# Substitutions in a minibinder against a Mucispirillum TetR family protein

The starting design is a helical minibinder of 63 residues that rests its second and third helices against the target, a TetR family transcriptional regulator C-terminal domain-containing protein from Mucispirillum.

Target sequence: MTDKIKLKTPEILKDAFWQLYSEKDINKIRIVEITDLAGYNRGVFYSYYKNIYEMFDAIEREIMLEIKEISHLIQSFIMDETYNQDKLAVIINNYKKNEKYLKVLFTKSDNPRFMMRIKKMLKDNLVKEAKKAGSTKENIEYYIEYYVSGMLNLLIYWFVNGSKLAVDEFSKLVIELTGLQSTQILKHIYGKA

Starting design: NNFSEEDRELIVKQFLADDKDGKTEAFRLLSKLLTSEQFDTFQDLYADGKYEEAAAYVKSIMQ

The predicted pose of the binder on its target:
């Protein structure tokens, strides 16, 4: 039997952090505010994290892994070349599970280096996947830069402008804008053209 | 103490600046250099708007 209390406690602390971070900059958040919202004392916080920035670093690593998984799902959908309703539904469901965190992270001005780290991770992952696929295509780094920058900037633009399109409408628009062009770009990156 | 007076003045300048990127990086650096108690004391002072006290505290513990 797993230790349910240990698994639940870090998630409760993280949820309290996210509520506070959505309202103010990280440098204004106190541990007592997190523990008060979570229903714990300060000692409980220290049993998991050295300080708020260690907690934040752990959260960022978790979100970066989720973004990587979303990116793989999107690539699979694009490479299918047919409108696959089931794959789109998986992408939307993954987004909805992470929606409140992504919305906060993509609109906060106090952590611009997080966006740079996301971009680097996505580019490095595509380089790695292209090598695994045996790609010998020239200048793939330019294709990767174009693809990752375009996709990430569309997502950032959507969040910064208040996510006015519903996620399913935004997803369809991204597909329309990226359609055949993104398919050819990904095929070139992976050496499948 | 492994920090020059110039180093201490630089990190204090960064966490007091309006540059949010530089401020966040200064806080990250301090979070790694300071003990849990030291960093919590610093961040509580800063969060309470006690900026001169926060700066004095950092300078005193980084000597």
């Amino acid at each position: 039997m797993t230790d349910k209390i240990k698994l639940k406690t870090p998630e409760i602390l993280k949820d309290a952090f996210w509520q506070l971070y959505s309202e103010k900059d990280i440098n204004k958040i106190r541990i007592v505010e997190i523990t008060d919202l979570a229903g714990y004392n300060r000692g409980v916080f220290y049993s998991y994290y050295k300080n708020i920035y260690e907690m934040f670093d752990a959260i960022e690593r978790e979100i970066m892994l989720e973004i990587k998984e979303i990116s793989h799902l999107i690539q699979s959908f694009i490479m299918d070349e047919t409108y696959n309703q089931d794959k789109l539904a998986v992408i939307i469901n993954n987004y909805k599970k992470n929606e409140k965190y992504l919305k906060v992270l993509f609109t906060k001005s106090d952590n611009p280096r997080f966006m740079m780290r996301i971009k680097k991770m996505l580019k490095d992952n595509l380089v790695k996947e292209a090598k695994k696929a045996g790609s010998t295509k020239e200048n793939i780094e330019y294709y990767i830069e174009y693809y990752v920058s375009g996709m990430l900037n569309l997502l950032i633009y959507w969040f910064v402008n208040g996510s006015k399109l519903a996620v399913d409408e935004f997803s369809k628009l991204v597909i329309e804008l990226t359609g055949l062009q993104s398919t050819q770009i990904l095929k070139h990156i992976y050496g499948k053209a | 103490n492994n920090f020059s007076e110039e180093d201490r003045e630089l990190i204090v300048k960064q966490f007091l600046a309006d540059d949010k990127d530089g401020k966040t990086e200064a806080f990250r650096l301090l979070s790694k250099l300071l003990t849990s108690e030291q960093f919590d004391t610093f961040q509580d002072l800063y969060a309470d708007g006690k900026y001169e006290e926060a700066a004095a505290y950092v300078k005193s513990i980084m000597q």

Binder helix 2 lies across target Y53 and reaches the loop from S109 to P112. Binder helix 3 meets a basic stretch of surface that includes target K28, R30 and R42. All structures and binding effects described here are computed, not measured. Each candidate is made from, and compared with, the best design so far, called the reference.

## R28Y

Binder R28, in helix 2, lies against target Y53 and F56, forms salt bridges with D57 and E60, and hydrogen-bonds to N111, close to the like charge of R117. With tyrosine here, predicted binding is about the same, and the substitution is not kept. The ring contacts target Y53 and hydrogen-bonds to R113, while binder K20 and D21 lose their salt bridges. The new bond and relief from repulsion may offset the lost charge pairs.

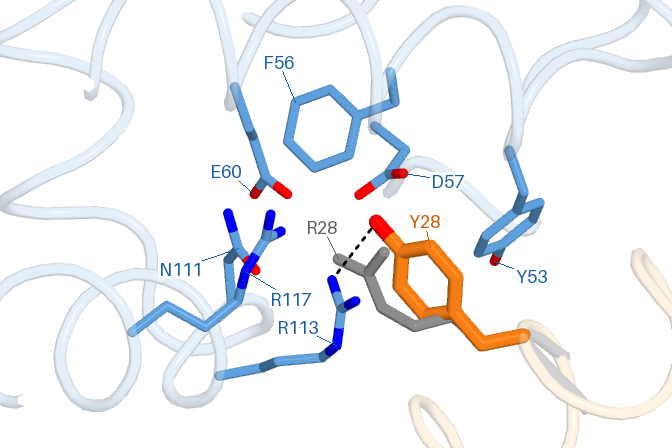
R28Y, with the old side chain in gray, the new one in orange, and target residues including Y53, D57 and R113 in blue. Dashes in these pictures mark polar contacts in a single prediction; some don't hold up in repeat predictions, and the text doesn't count them.

## Y46T

In helix 3, binder Y46 rests against target N27 and K28. The threonine candidate is expected to be a weaker binder and is set aside. T46 only grazes target N27, and the hydrogen bonds from binder Q43 to target I26 and from binder Y51 to target K28 disappear. A short, branched side chain probably cannot cover this surface as a ring does.

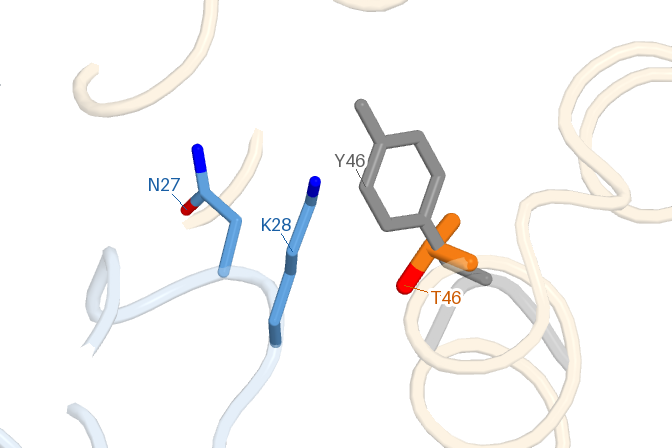
Y46T beside target N27 and K28.

## S36D

Binder S36, in helix 3, fits against target Y46 and K50 and hydrogen-bonds to the backbone of the latter. Aspartate is expected to make a far weaker binder, so serine stays. The candidate has no reliable placement on the target. One plausible cause is that aspartate adds bulk and charge at a close contact and cannot donate a hydrogen bond as the hydroxyl can.

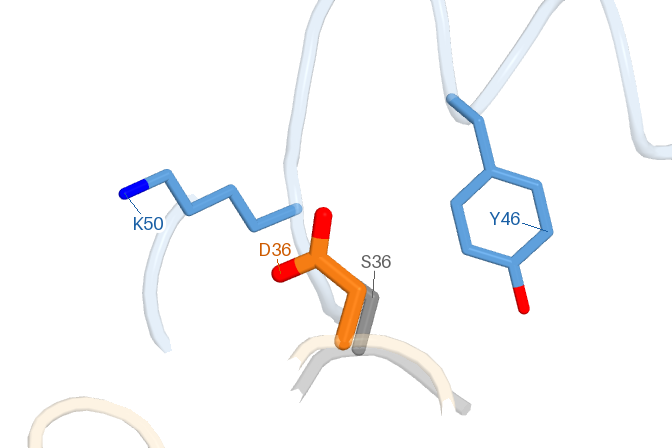
S36D with target Y46 and K50.

## D40G

The carboxylate of binder D40, in helix 3, pairs with target R42 and hydrogen-bonds to target Y46. A weaker binder is expected with glycine, and the reference stands. G40 makes no persistent contact, and binder Q43, Y46 and A47 each lose part of their footing, although binder K20 settles against target D25. Removal of the acid likely explains the decline, perhaps compounded by glycine's tendency to loosen a helix.

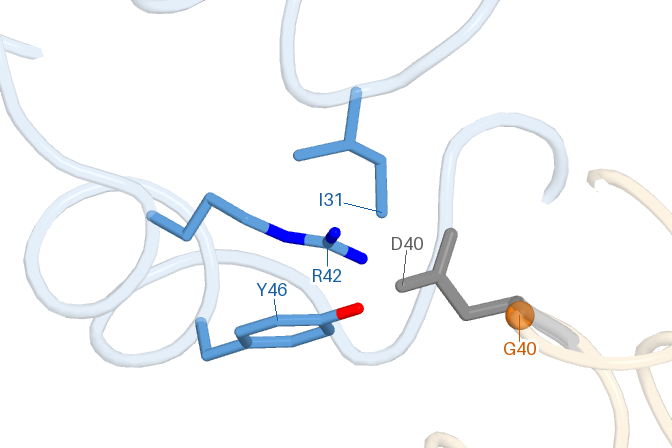
D40G near target I31, R42 and Y46.

## T24E+R28K+K50E

In helix 2, binder T24 hydrogen-bonds to the backbone of target D110, and binder R28 pairs with target D57 and E60. Binder K50 lies in a loop without lasting target contact. The candidate is expected to bind about as well as the reference and is not carried forward. E24 forms a salt bridge with target R117, while the new lysine retains target Y53 and D57 but not E60. Binder E50 stays clear of the target. Gains and losses may roughly cancel.

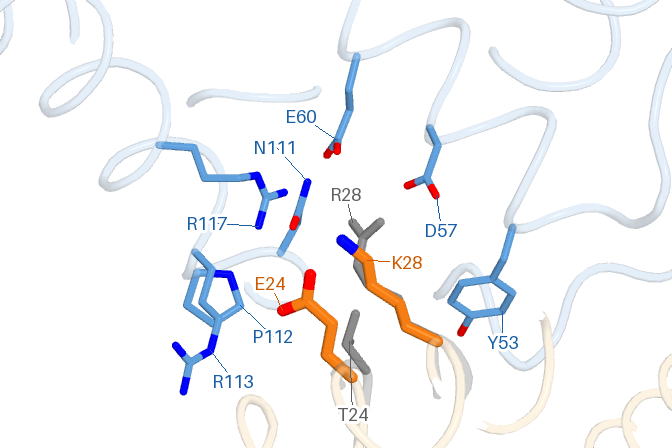
R28K and T24E among target residues including Y53, D57, E60 and R117.

## L10F+R28Y+D40E

Binder L10, in helix 1, has no stable contact with the target. Binder R28 engages the patch around target Y53 and D57, and binder D40 bonds to target R42 and Y46. This candidate is expected to be a stronger binder and becomes the reference, with all three substitutions retained.

E40 preserves the aspartate's interactions and also reaches target I31. Y28 lies against target Y53, and F10 remains off the interface. The longer acid may fit better, or phenylalanine may alter the binder's own packing, but neither is tested alone, and R28Y by itself makes little difference.

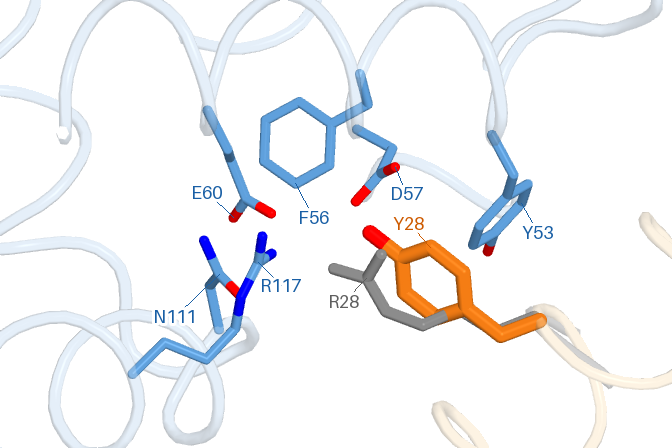
R28Y with target Y53, F56, D57, E60, N111 and R117.

## Y51K

From helix 4, binder Y51 hydrogen-bonds to target K28. Lysine is expected to give a weaker binder and is not adopted. K51 finds no lasting partner. Its charged amine cannot accept a hydrogen bond from the target lysine, and loss of that bond is the likely cost.

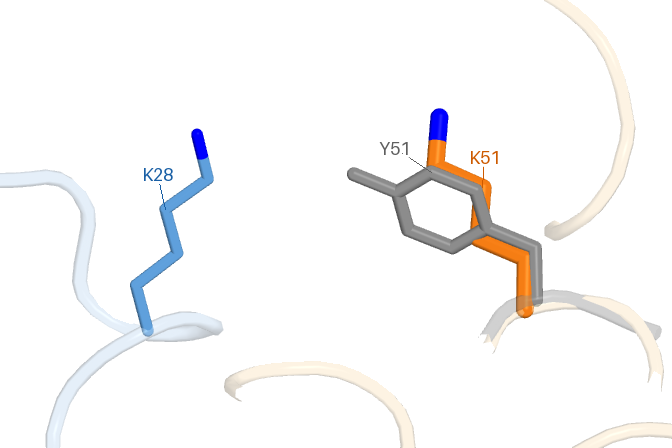
Y51K beside target K28.

## Y51E

Glutamate now replaces the same binder tyrosine, the hydrogen-bond partner of target K28. This candidate is also expected to be a weaker binder, so Y51 remains. Despite its complementary charge, E51 makes no sustained target contact. Since both charges fare poorly, the reach and shape of tyrosine probably matter more here than charge.

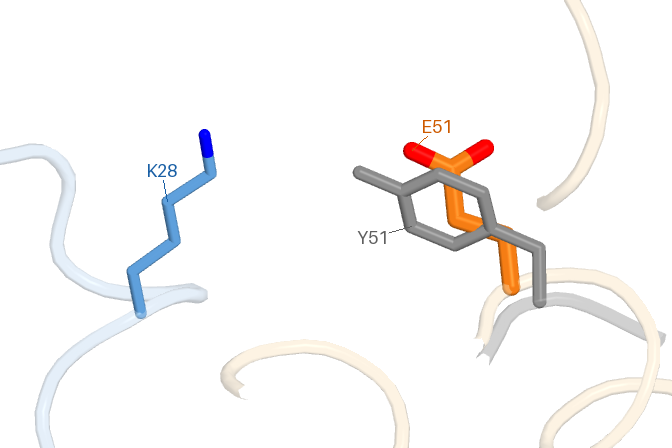
Y51E beside target K28.

## F27L+E40L+Y46F

Binder F27, in helix 2, contacts target N27 and Y53. In helix 3, binder E40 engages target I31, R42 and Y46, and binder Y46 touches target N27. The combination is expected to be a far weaker binder and is dropped. No dependable bound arrangement emerges, so new contacts cannot be assigned. Loss of the acid is a reasonable suspect given D40G, though the other substitutions may contribute.

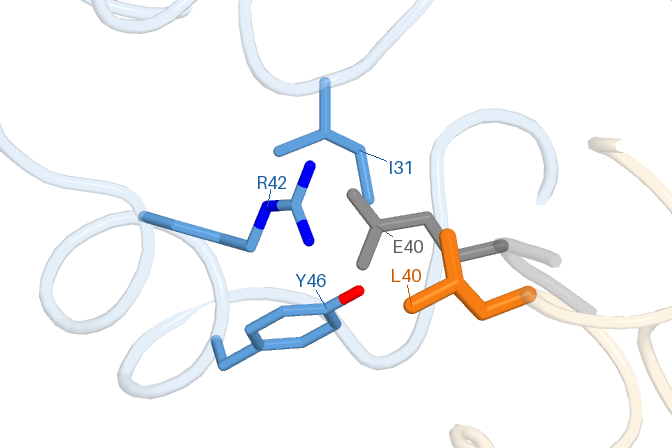
E40L with target I31, R42 and Y46.

## E25Q+E37K+A47E

Binder E25, in helix 2, forms a salt bridge with target R113. In helix 3, binder E37 has no regular partner and binder A47 sits against target K28. A much weaker binder is expected, and the reference is unchanged. The candidate cannot be placed with confidence. Neutralizing E25 or crowding the small alanine site could be responsible, but the effects are not separable.

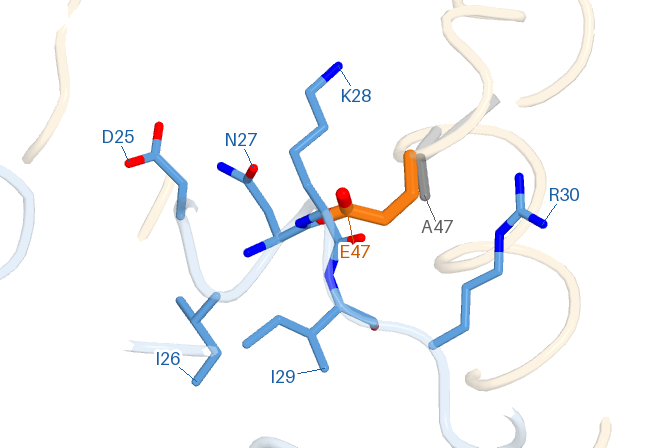
A47E laid onto the reference pose, beside target D25 through R30.

## E40D+Q43N+I61V

Binder E40 contacts target I31, R42 and Y46, while its helix 3 neighbor Q43 hydrogen-bonds to the backbone of target I26 and I29. Binder I61, in helix 4, is outside the interface. Expected binding is essentially unchanged, and the reference is retained.

D40 keeps its polar partners but leaves target I31, N43 bonds only to target I29, and V61 makes no stable contact. A new salt bridge between binder D44 and target R42 may compensate. Either acid thus appears workable at position 40.

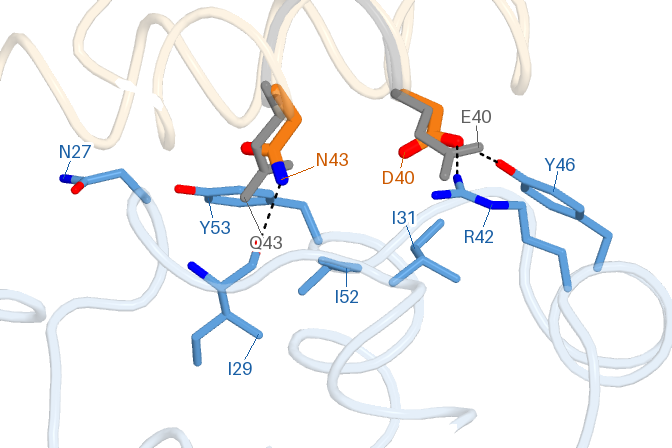
Q43N and E40D near target residues including I29, I31, R42 and Y46.

## F27D+S31I+F39N

Binder F27 and S31 in helix 2 and F39 in helix 3 all gather around target Y53, with further contacts to target N27 or N51. Replacing them together is expected to yield a far weaker binder, and the candidate is discarded. Its position on the target is uncertain. Exchanging aromatic rings for small polar groups while enlarging the serine probably disrupts the fit around target Y53, though no single substitution can be blamed.

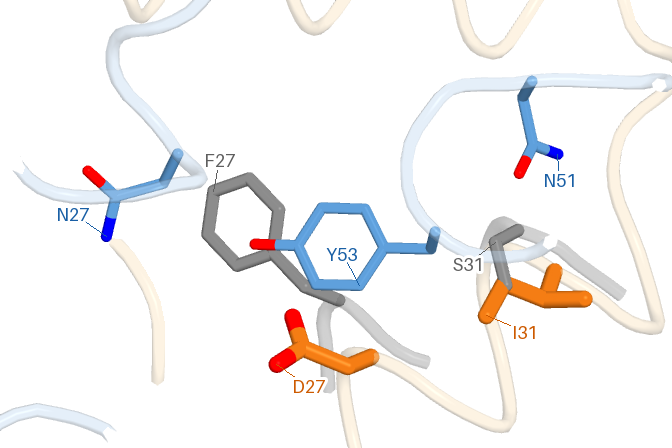
S31I and F27D laid onto the reference pose, with target N27, N51 and Y53.

## T24W

In the current reference, binder T24 of helix 2 leans on target R113. With tryptophan, the candidate is expected to be a stronger binder, and it becomes the new reference. The indole contacts target I26, Y53, F56, D110 and N111. Binder Y28 and K32 also engage target D57, and binder Q43 meets target N27. The large ring likely helps by covering a hydrophobic patch that threonine and glutamate leave unfilled.

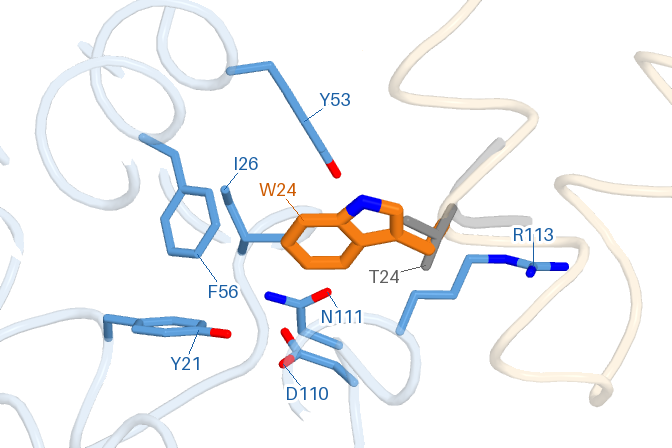
T24W among target residues including I26, Y53, F56, D110 and N111.

## D21K+S31E+E40R

In helix 2, binder D21 touches target P112, and binder S31 lies against target Y53 with a backbone hydrogen bond to N51. Binder E40 pairs with target R42. The result is expected to be a far weaker binder and is not kept. No convincing pose is obtained. Arginine may be repelled by target R42, and glutamate may be too large for the serine site, but neither effect is isolated.

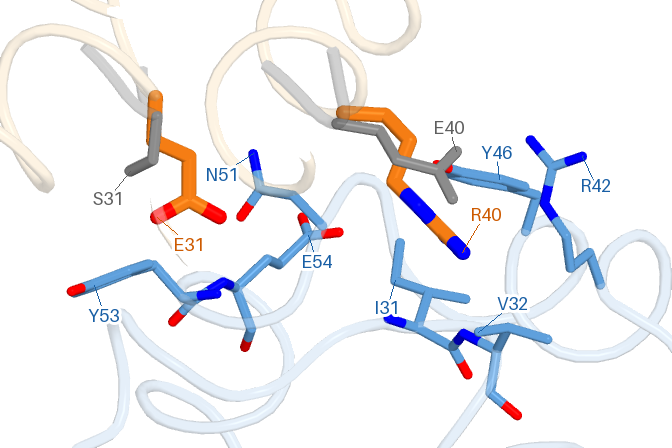
E40R and S31E laid onto the reference pose, near target residues including R42, Y46, N51 and Y53.

## Q14N+F27H+Y46F

Binder Q14, in helix 1, makes no lasting target contact. Binder F27 touches target N27 and Y53, and binder Y46 touches target N27 and K28. Predicted binding holds about level, so the reference stays. H27 keeps the same partners, F46 retains target N27, and N14 remains off the interface. Conserving flat rings probably preserves most of the packing.

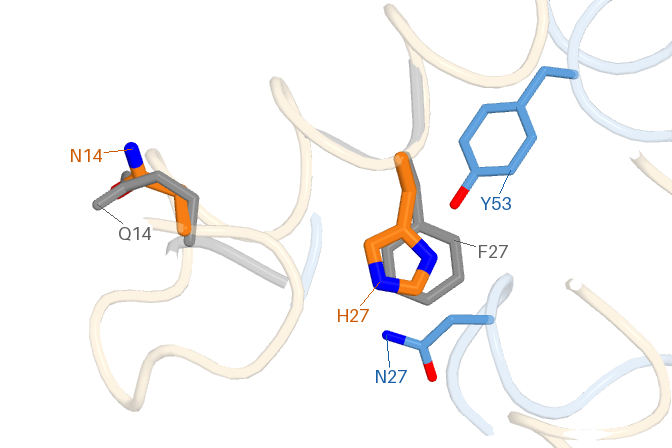
F27H and Q14N, shown with target N27 and Y53.

## K20M+D21F+Y46E

Binder K20 and D21, in helix 2, both rest on target P112, while binder Y46 covers target N27 and K28. This candidate is expected to be a much weaker binder and is set aside.

M20 touches target D110, and F21 contacts target P112 and M116. E46 makes a backbone hydrogen bond with target K28 but lacks the ring's packing, and binder Q43 no longer lies against target N27. Losing the ring may be costly, as with Y46T, although the helix 2 substitutions could share responsibility.

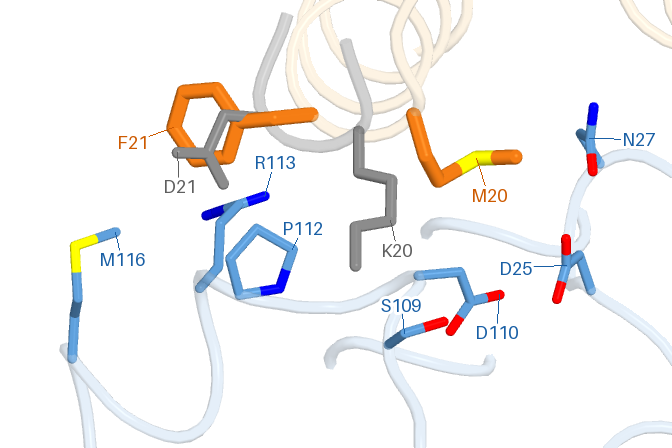
K20M and D21F near target residues including D110, P112 and M116.

## F27H+L34F+Y46F

Binder F27 and Y46 flank target N27 and also touch target Y53 and K28, respectively. Binder L34, in a loop, makes a backbone hydrogen bond with target K50. The candidate is expected to be neither a stronger nor a weaker binder and is not adopted. H27 retains target N27 and Y53, and F46 retains N27. F34 keeps the loop's hydrogen bond, presumably because a backbone interaction depends little on the side chain.

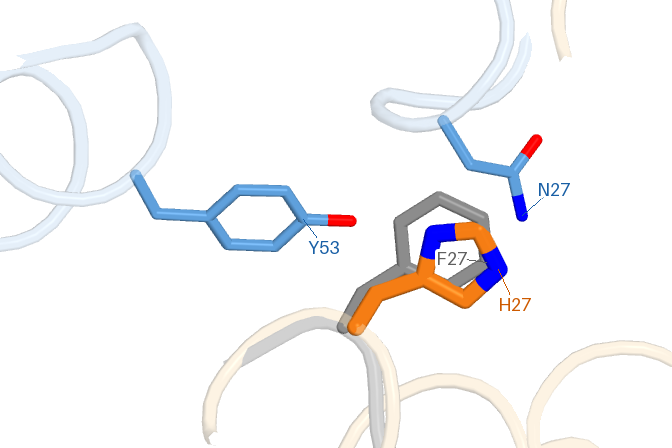
F27H with target N27 and Y53.

## D44N

Binder D44, in helix 3, lies against target R30. Asparagine leaves expected binding about where it was, and aspartate is retained. N44 only brushes target R30. The aspartate forms no salt bridge in the reference, which may explain why its charge is dispensable.

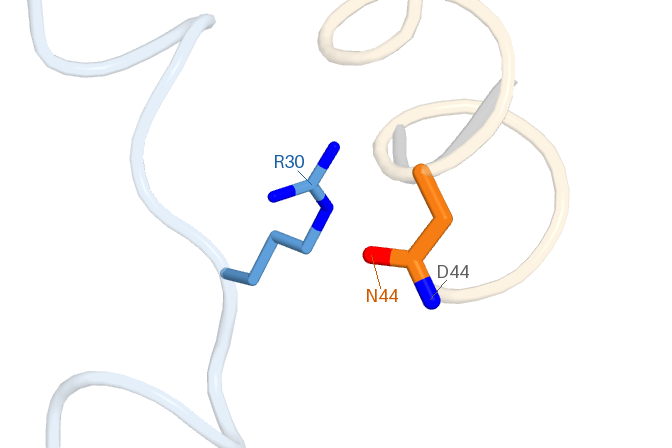
D44N beside target R30.

## L10F+T24W+R28Y+D40E: the final design

The best design overall is the reference established by T24W. It is expected to be a stronger binder than the starting design, and its interface is predicted with confidence.

Final sequence: NNFSEEDREFIVKQFLADDKDGKWEAFYLLSKLLTSEQFETFQDLYADGKYEEAAAYVKSIMQ

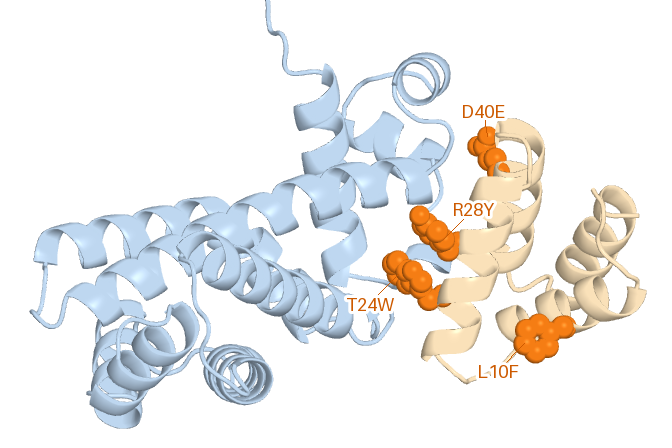
The final complex, with the target in pale blue, the binder in pale orange, and side chains that differ from the start as orange spheres.

The predictions favor a binder that covers the region around target Y53 with rings. Tryptophan at binder position 24, which also reaches target I26 and F56, is the only improvement traced to a single substitution. Binder F27, S31 and F39 complete this patch, with histidine tolerated at 27 in the combinations tried. Position 28 is more permissive, accommodating arginine, tyrosine or, alongside other changes, lysine.

Elsewhere on the binder, the predictions favor serine over aspartate at 36, an acid at 40 facing target R42 and Y46, an aromatic ring at 46 against target N27, and tyrosine at 51 reaching target K28. They argue against removing that acid, shrinking that ring, or placing either charge at 51. Larger residues at 31 and 47 also appear risky, although that evidence comes only from combined substitutions.